Researcher: The target is the RNA-binding protein KhpA: MSRYFDTVNFLVENLVEDKSSFHLESNEKGKSIFIKIIVDETNMGKLIGKNGRIITSIRTLISSIAKKENKIVKIEIKKAG

The starting antibody Fv, with its heavy (HC) and light (LC) chains each numbered sequentially, is: VH: EVQLQQSGAELVKPGASVKLSCTASGFIFTKLNMHWVKQRPEKGLEWIGRIVIRNGDIKYDPKFQDKATITADTSSNTAYLQLSSLTSEDTAVYYCAGRAILEKLYWGQGTTLTVSS VL: DIQMTQSPASLSASVGETVTITCRASGNVFKVLAWYQQKQGKSPQLLVYNAKDLEDGVPSRFSGSGSGTQYSLKINSLQPEDFGSYYCQHDLEPPYTFGGGTKLEIK

Modelled complex:
């Protein structure tokens, strides 16, 4: 598991109700890492935060970590289908 | 097979209360989030509220907070919508819609409520 | 609370035409938006979630798009079975409000 995946997983599991209410998918292509946070409907607002502040903070933190390793990380939050 | 089965049509007088039911089969009931939706004749859909069955958390649209009471009974796998102080504005079809954690959304067939003096 | 404004309220179109239905949110819904189809006398059915993701079994002639406060549902090559009403709904946080609906009549 990448450092970015582990960090996102830690942040999300402490923001949501429990571990069963989300899961992460990750893939890597070149220096780009794509992380998809798939979440239950009750937790969508918690992860986005008022005016998007929570998701923006998560993206900022992960970007800082990724820069140290010359990687680009894109984070997407999606509701399960 | 997964189903949400709603109670039958109701004809009630103004001022009364009514309790509509939505029974789940083929689900693990405690994993459901159960929503209630109102549709008046030739009107659109209105979200009333939702209960998270596993912990009992309930949210309402403020427009329905003094009209609707959502409950659930895990022993019968049934969610309820109680409507109080009925008026003609409460005449509508009422739907339950359920989603288990990280699963697809299923709809009940709807219950027609007619409030007539 | 976020309100959804849907347009047009009604729409007539012929089989084979392309139609677009729009929703405007009073605040950013971060693509957490669904589209439903309701045929007369039936329960609503999910078409699109997360603004652009098709529910399983939904024909590819349906497509959703948008971001921020502006969202659209496009139906290419309209078919007779597409007659009915269409609703948007944001799923960001309660209350999960619906748009006013669009009645699509096929002529």
């Amino acid at each position: 598991m990448s450092r970015y995946f582990d960090t996102v997983n830690f942040l999300v599991e402490n923001l949501v109700e429990d571990k069963s209410s989300f899961h992460l998918e990750s893939n890597e292509k070149g220096k780009s890492i794509f992380i998809k946070i798939i979440v239950d409907e009750t937790n969508m607002g918690k992860l986005i935060g008022k005016n998007g502040r929570i998701i923006t903070s998560i993206r900022t933190l992960i970007s800082s970590i990724a820069k140290k390793e010359n990687k680009i990380v894109k984070i997407e939050i999606k509701k399960a289908g | 097979e997964v189903q949400l089965q709603q109670s039958g049509a109701e004809l009630v007088k103004p001022g009364a209360s009514v309790k509509l039911s939505c029974t789940a089969s083929g689900f693990i009931f405690t994993k459901l989030n159960m929503h209630w939706v109102k549709q008046r004749p030739e009107k659109g859909l209105e979200w009333i509220g939702r209960i998270v069955i596993r912990n009992g958390d309930i949210k309402y649209d403020p427009k329905f907070q003094d009209k609707a009471t959502i409950t659930a009974d895990t022993s019968s796998n049934t969610a309820y919508l109680q409507l109080s102080s009925l008026t003609s504005e409460d005449t509508a079809v009422y739907y339950c819609a359920g989603r288990a954690i990280l699963e697809k959304l299923y709809w009940g067939q709807g219950t027609t409520l007619t409030v007539s003096s | 609370d976020i309100q959804m404004t849907q347009s047009p309220a009604s729409l007539s179109a012929s089989v084979g035409e392309t139609v677009t239905i729009t929703c405007r949110a009073s605040g950013n819904v971060f693509k957490v938006l669904a589209w439903y189809q309701q045929k007369q006398g039936k329960s609503p059915q999910l078409l699109v979630y997360n603004a652009k993701d098709l529910e399983d079994g939904v024909p590819s002639r349906f497509s959703g798009s948008g971001s921020g406060t502006q969202y659209s549902l496009k139906i290419n090559s309209l078919q007779p079975e597409d007659f009915g009403s269409y609703y948007c709904q944001h799923d960001l946080e309660p209350p999960y409000t619906f748009g006013g609906g669009t009645k699509l009549e096929i002529k």

Modeller: Every structure and effect on binding here comes from computation, not experiment.

Researcher: Does HC R54D make this a better binder?

Modeller: No, it is predicted to be far worse. R54, in CDR-H2, forms a salt bridge with E17 in a target loop. Aspartate would put two negative charges together, which probably explains why the variant finds no reliable pose.

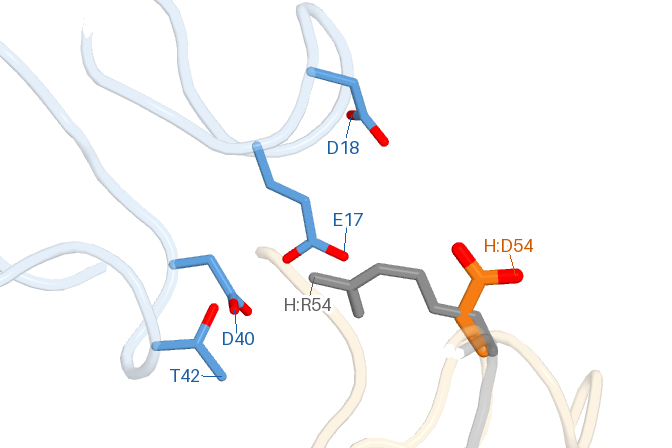
HC R54D overlaid on the earlier pose near target E17 and D40, with the old side chain gray, the new orange and target residues blue. Dashes in these pictures mark polar contacts in a single prediction; the text counts only contacts that most of the models share.

Researcher: How would HC K104N + LC E93D change the interaction?

Modeller: They are expected to weaken it. HC K104 in CDR-H3 only grazes target G81, and LC E93 in CDR-L3 grazes G45. The variant's placement is uncertain, and such marginal contacts don't explain the loss.

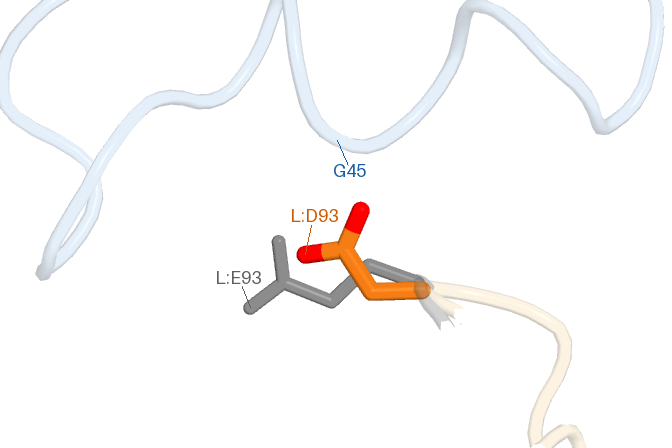
LC E93D beside target G45.

Researcher: Explain what LC Y49F + N50I does to binding.

Modeller: It severely impairs predicted binding, leaving no dependable pose. Framework Y49 rests against target G81. N50, in CDR-L2, lies along target K78 and K79 and hydrogen-bonds to the K79 backbone. Isoleucine's side chain cannot make that bond, a plausible cause, though Y49 loses its hydroxyl too.

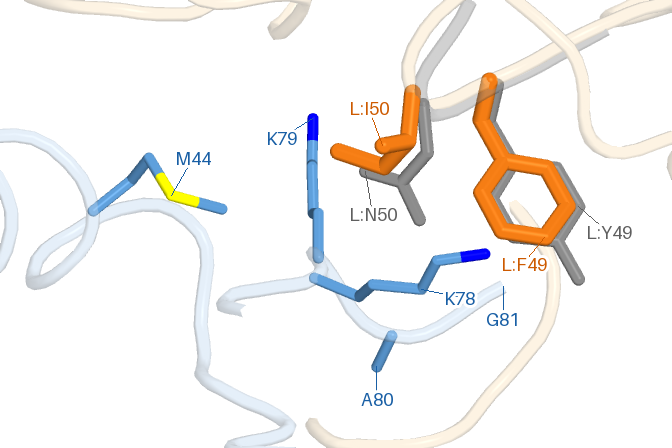
LC Y49F + N50I overlaid on the earlier pose near target K78, K79 and G81.

Researcher: Rank HC L102F against the incumbent, still our starting design.

Modeller: They look equivalent in the prediction. In CDR-H3, leucine touches target S21, I38, V39, D40 and A80. Phenylalanine keeps I38 and A80 and trades the rest for F22 and H23, while HC N33 loses its hydrogen bond to D40. Gains and losses seem to cancel, so leucine stays.

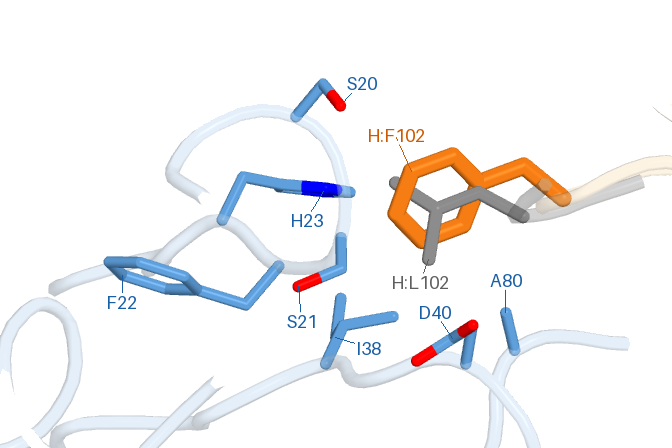
HC L102F among target S21, F22, H23, I38, D40 and A80.

Researcher: Does LC L92N improve the binder?

Modeller: No, it is predicted to be much worse, with no trustworthy pose. L92 in CDR-L3 sits against I48 on a target helix, and a polar amide is probably poor cover for that hydrophobic side chain.

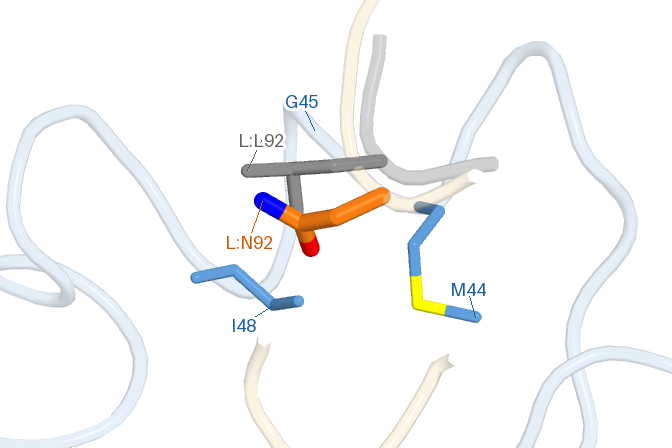
LC L92N near target M44, G45 and I48.

Researcher: How would HC R99K + L102F change the interaction?

Modeller: They are predicted to strengthen it, giving a new incumbent. R99 in CDR-H3 forms a salt bridge with target E41 but sits near the positive K79. Lysine gives up both and hydrogen-bonds to the backbone of A80 and G81, while F102 touches H23 and A80. Since L102F alone is neutral, I infer that lysine drives the gain, though it may need the phenylalanine.

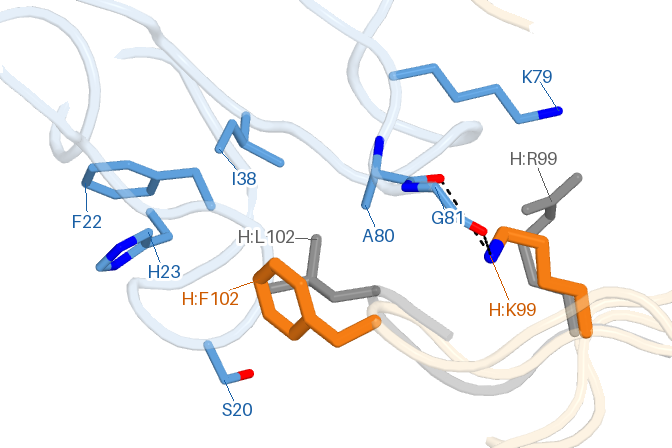
HC R99K + L102F near target H23, K79, A80 and G81.

Researcher: Explain what HC K104N does by itself.

Modeller: It impairs modelled binding. The light touch on target G81 disappears, and HC K99 loses its hydrogen bond to that residue's backbone. The cost may therefore be indirect.

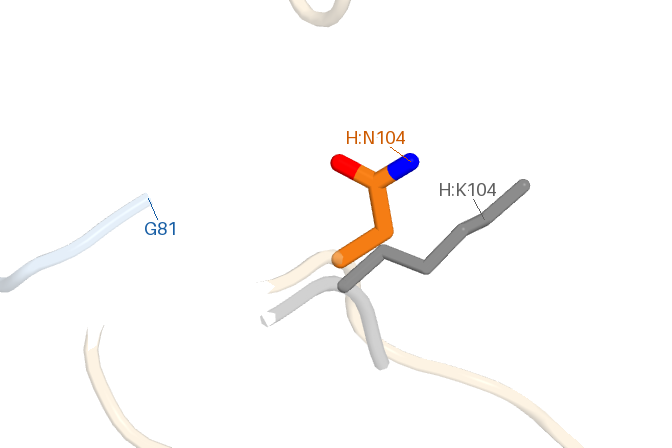
HC K104N beside target G81.

Researcher: Rank LC F30E against the incumbent.

Modeller: The incumbent is predicted to bind far more strongly. F30 in CDR-L1 covers target I48 and the loop residues N51 and G52. The glutamate variant has no convincing pose, probably because a charge cannot replace that broad nonpolar face.

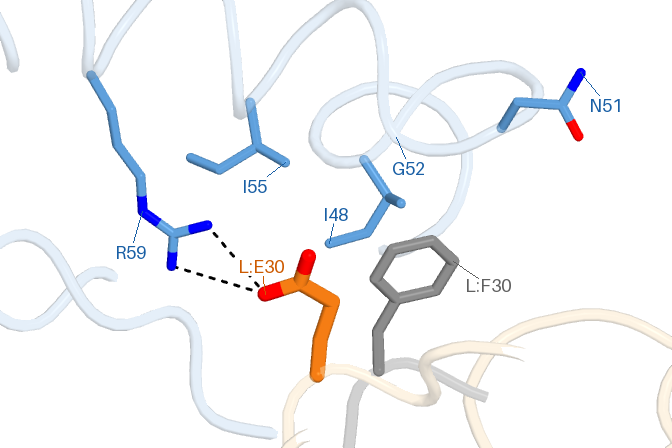
LC F30E near target I48, N51 and G52.

Researcher: Does LC D53S make a better binder?

Modeller: No, a worse one by prediction. D53 in CDR-L2 forms a salt bridge with target K78, whereas serine makes no lasting contact. HC F102 picks up I38, but HC K99 loses its G81 bond. The missing charge pair is the likeliest cause.

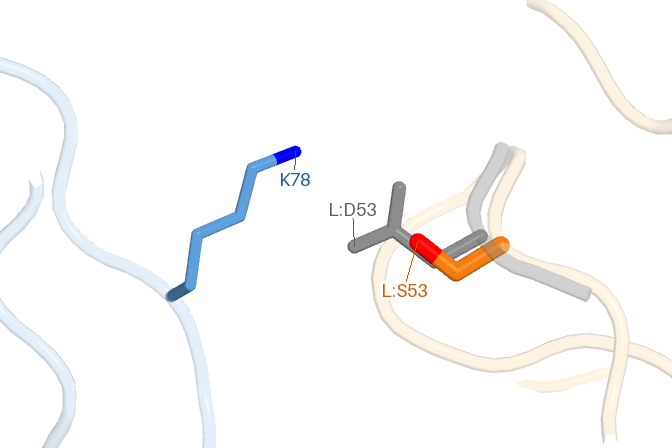
LC D53S beside target K78.

Researcher: How would LC V32L + N50Y change the interaction?

Modeller: They are expected to weaken it greatly, and the pose becomes uncertain. V32 in CDR-L1 fits against target M44, and N50 bonds to the K79 backbone. Both replacements are bulkier, so either could crowd the interface.

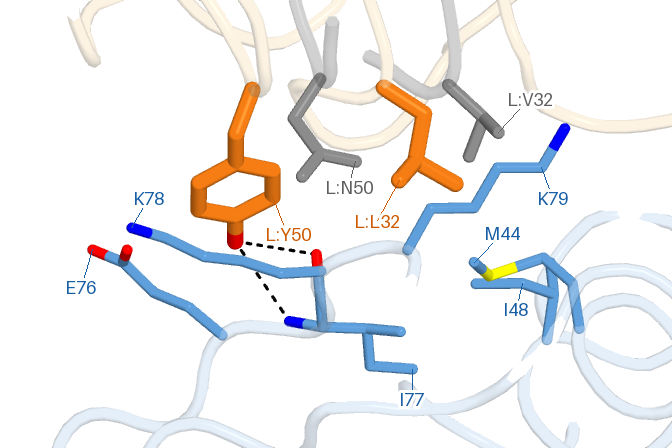
LC V32L + N50Y near target M44, K78 and K79.

Researcher: Explain what HC I28T + K104N + LC Y49L does.

Modeller: It greatly enhances predicted binding, and all three swaps enter the incumbent. LC L49 contacts target K79 where tyrosine touched G81. HC position 28, in CDR-H1, makes no steady contact before or after. HC N104 again loses the touch on G81, and HC K99 its bond there. As K104N alone hurts, I suspect leucine's fit against K79, but nothing separates it from I28T or a combined effect.

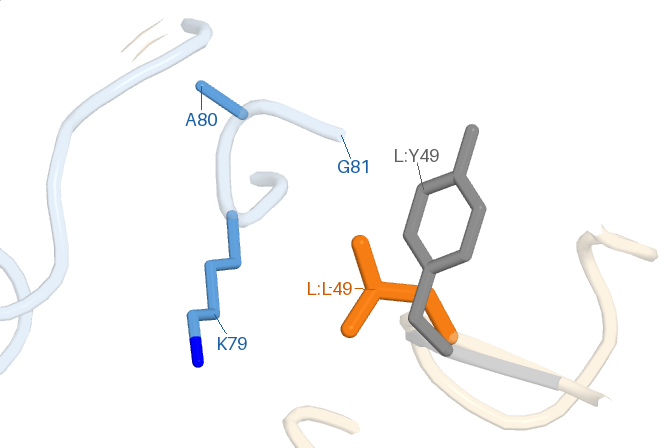
LC Y49L near target K79, A80 and G81.

Researcher: Rank LC F30W + L92F against the incumbent.

Modeller: The incumbent binds more strongly in the model. W30 keeps target I48, N51 and G52, and F92 adds G45 to I48. HC N33 gains a hydrogen bond to D40, and HC H35 and LC Y96 settle against E41. These added contacts don't explain the loss; perhaps the larger rings fit less comfortably.

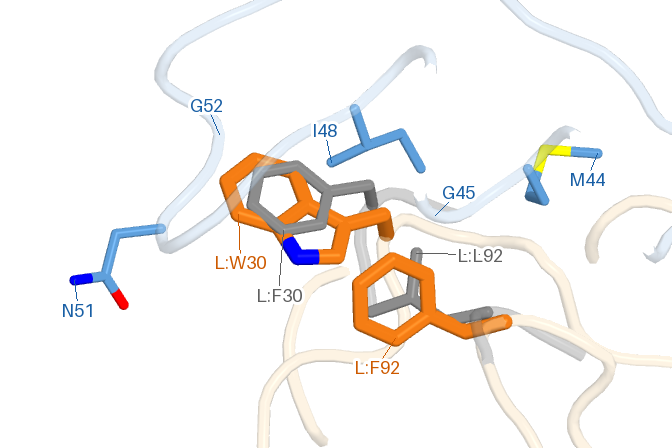
LC F30W + L92F near target G45, I48, N51 and G52.

Researcher: Does HC H35R + LC N50Q make a better binder?

Modeller: No, the prediction is far worse. In CDR-H1, arginine replaces histidine's hydrogen bond to target E41 with a salt bridge, but brings positive charge near K79, and HC N33 loses its E41 bond. The longer LC Q50 bonds to the backbone of I77 instead of K79. Either change could outweigh the extra packing gained at G81 and I38.

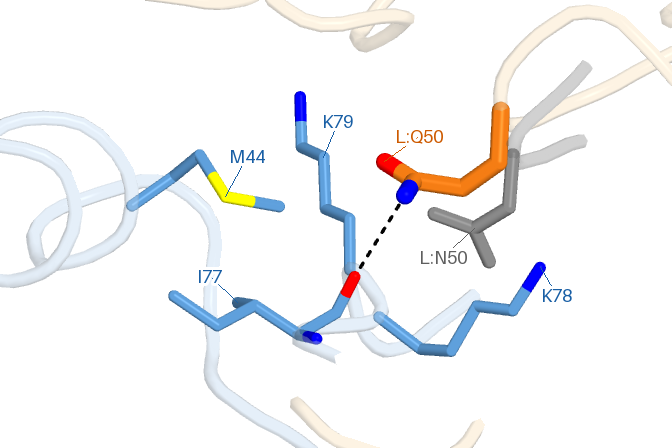
LC N50Q near target I77, K78 and K79.

Researcher: How would HC I101L + LC L49Y change the interaction?

Modeller: They would weaken it sharply, according to the model. HC L101 in CDR-H3 keeps target S21 and D40 and adds A80. LC Y49 returns from K79 to G81, HC K99 regains its G81 bond, and HC H35 presses against E41. The loss fits a preference for leucine at LC 49, though I101L could be responsible too.

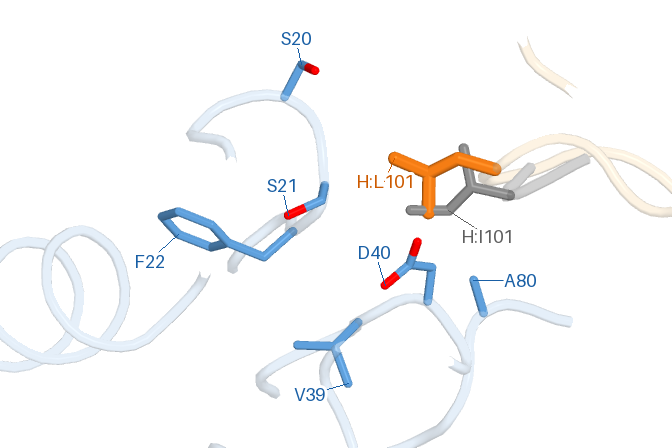
HC I101L near target S21, D40 and A80.

Researcher: Explain what LC N50Y does alone.

Modeller: It badly impairs predicted binding, and no clear pose emerges. So this swap is damaging even without V32L. The ring probably cannot fit where the small amide bonds to the target's K79 backbone.

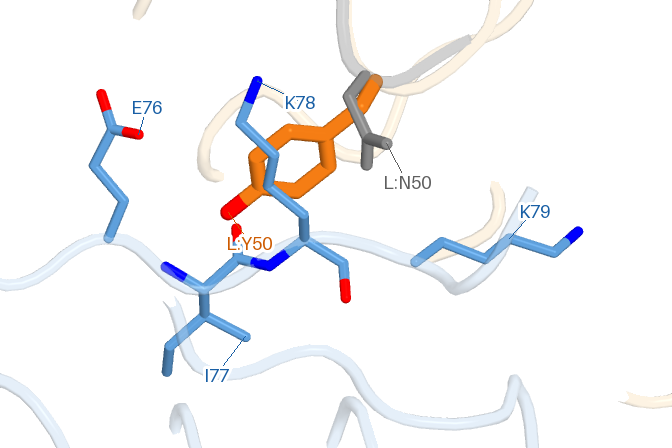
LC N50Y overlaid on the earlier pose near target K78 and K79.

Researcher: Rank HC E103T + LC N50Q + L92F against the incumbent.

Modeller: The incumbent is predicted to be far stronger, and the variant cannot be placed reliably. HC E103 in CDR-H3 only brushes target G81, while LC N50 holds the K79 backbone and LC L92 meets I48. Both LC swaps appear in earlier losing combinations, but none of the three is tested alone.

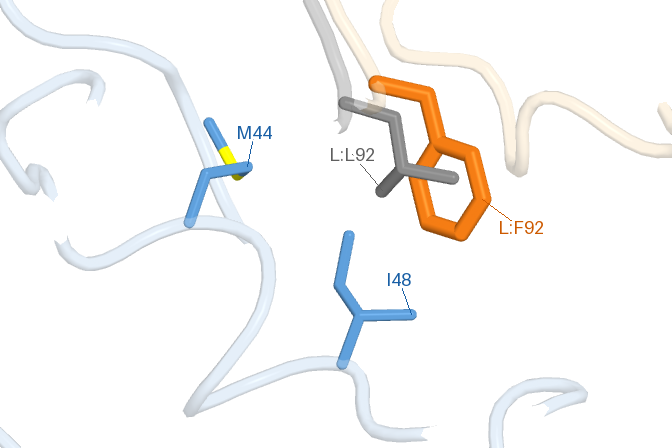
LC L92F near target M44 and I48.

Researcher: Does HC L105P make a better binder?

Modeller: Yes, it is predicted to, and it becomes the incumbent. Neither residue at this CDR-H3 position makes steady target contact. However, HC K99 and LC L49 now rest against target G81, and HC F102 against I38. Proline restricts the backbone, so it may hold the loop in a shape that fits better.

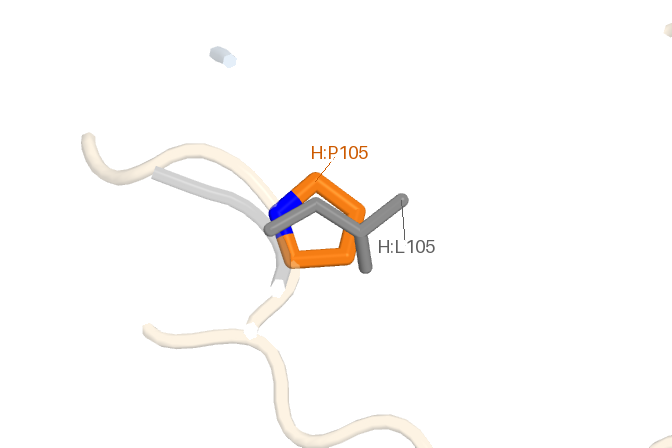
HC L105P, with no target residue close enough to be drawn.

Researcher: Which design is best overall?

Modeller: This incumbent, carrying HC I28T + R99K + L102F + K104N + L105P and LC Y49L. It is predicted to bind far better than the start, with a confidently modelled interface: VH: EVQLQQSGAELVKPGASVKLSCTASGFTFTKLNMHWVKQRPEKGLEWIGRIVIRNGDIKYDPKFQDKATITADTSSNTAYLQLSSLTSEDTAVYYCAGKAIFENPYWGQGTTLTVSS VL: DIQMTQSPASLSASVGETVTITCRASGNVFKVLAWYQQKQGKSPQLLVLNAKDLEDGVPSRFSGSGSGTQYSLKINSLQPEDFGSYYCQHDLEPPYTFGGGTKLEIK

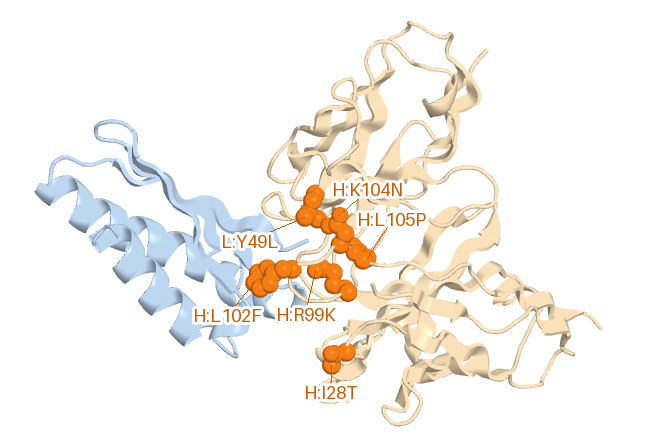
The final complex, with the target pale blue, the binder pale orange and the changed side chains as orange spheres.

Researcher: What does this target want from a binder?

Modeller: The predictions favor complementary charges: HC R54 for target E17, and LC D53 and D91 for K78 and K79. They favor hydrogen bonds too, from HC N33 and H35 to E41, from lysine at HC 99 to the A80 backbone, and from LC N50 to the K79 backbone. Every variant replacing that asparagine fares far worse, although only tyrosine is tested alone.

Around target M44 and I48, they favor the nonpolar LC F30, V32 and L92. HC I101 covers S21 and D40, while HC 102 accepts leucine or phenylalanine against I38 and A80. Proline at HC 105 appears to help indirectly, and leucine at LC 49 is promising, though never isolated.

Avoid an acid facing E17, polar replacements over I48, extra bulk at LC 50, and probably more positive charge near K79. Larger side chains with more contacts do not reliably improve predicted binding here.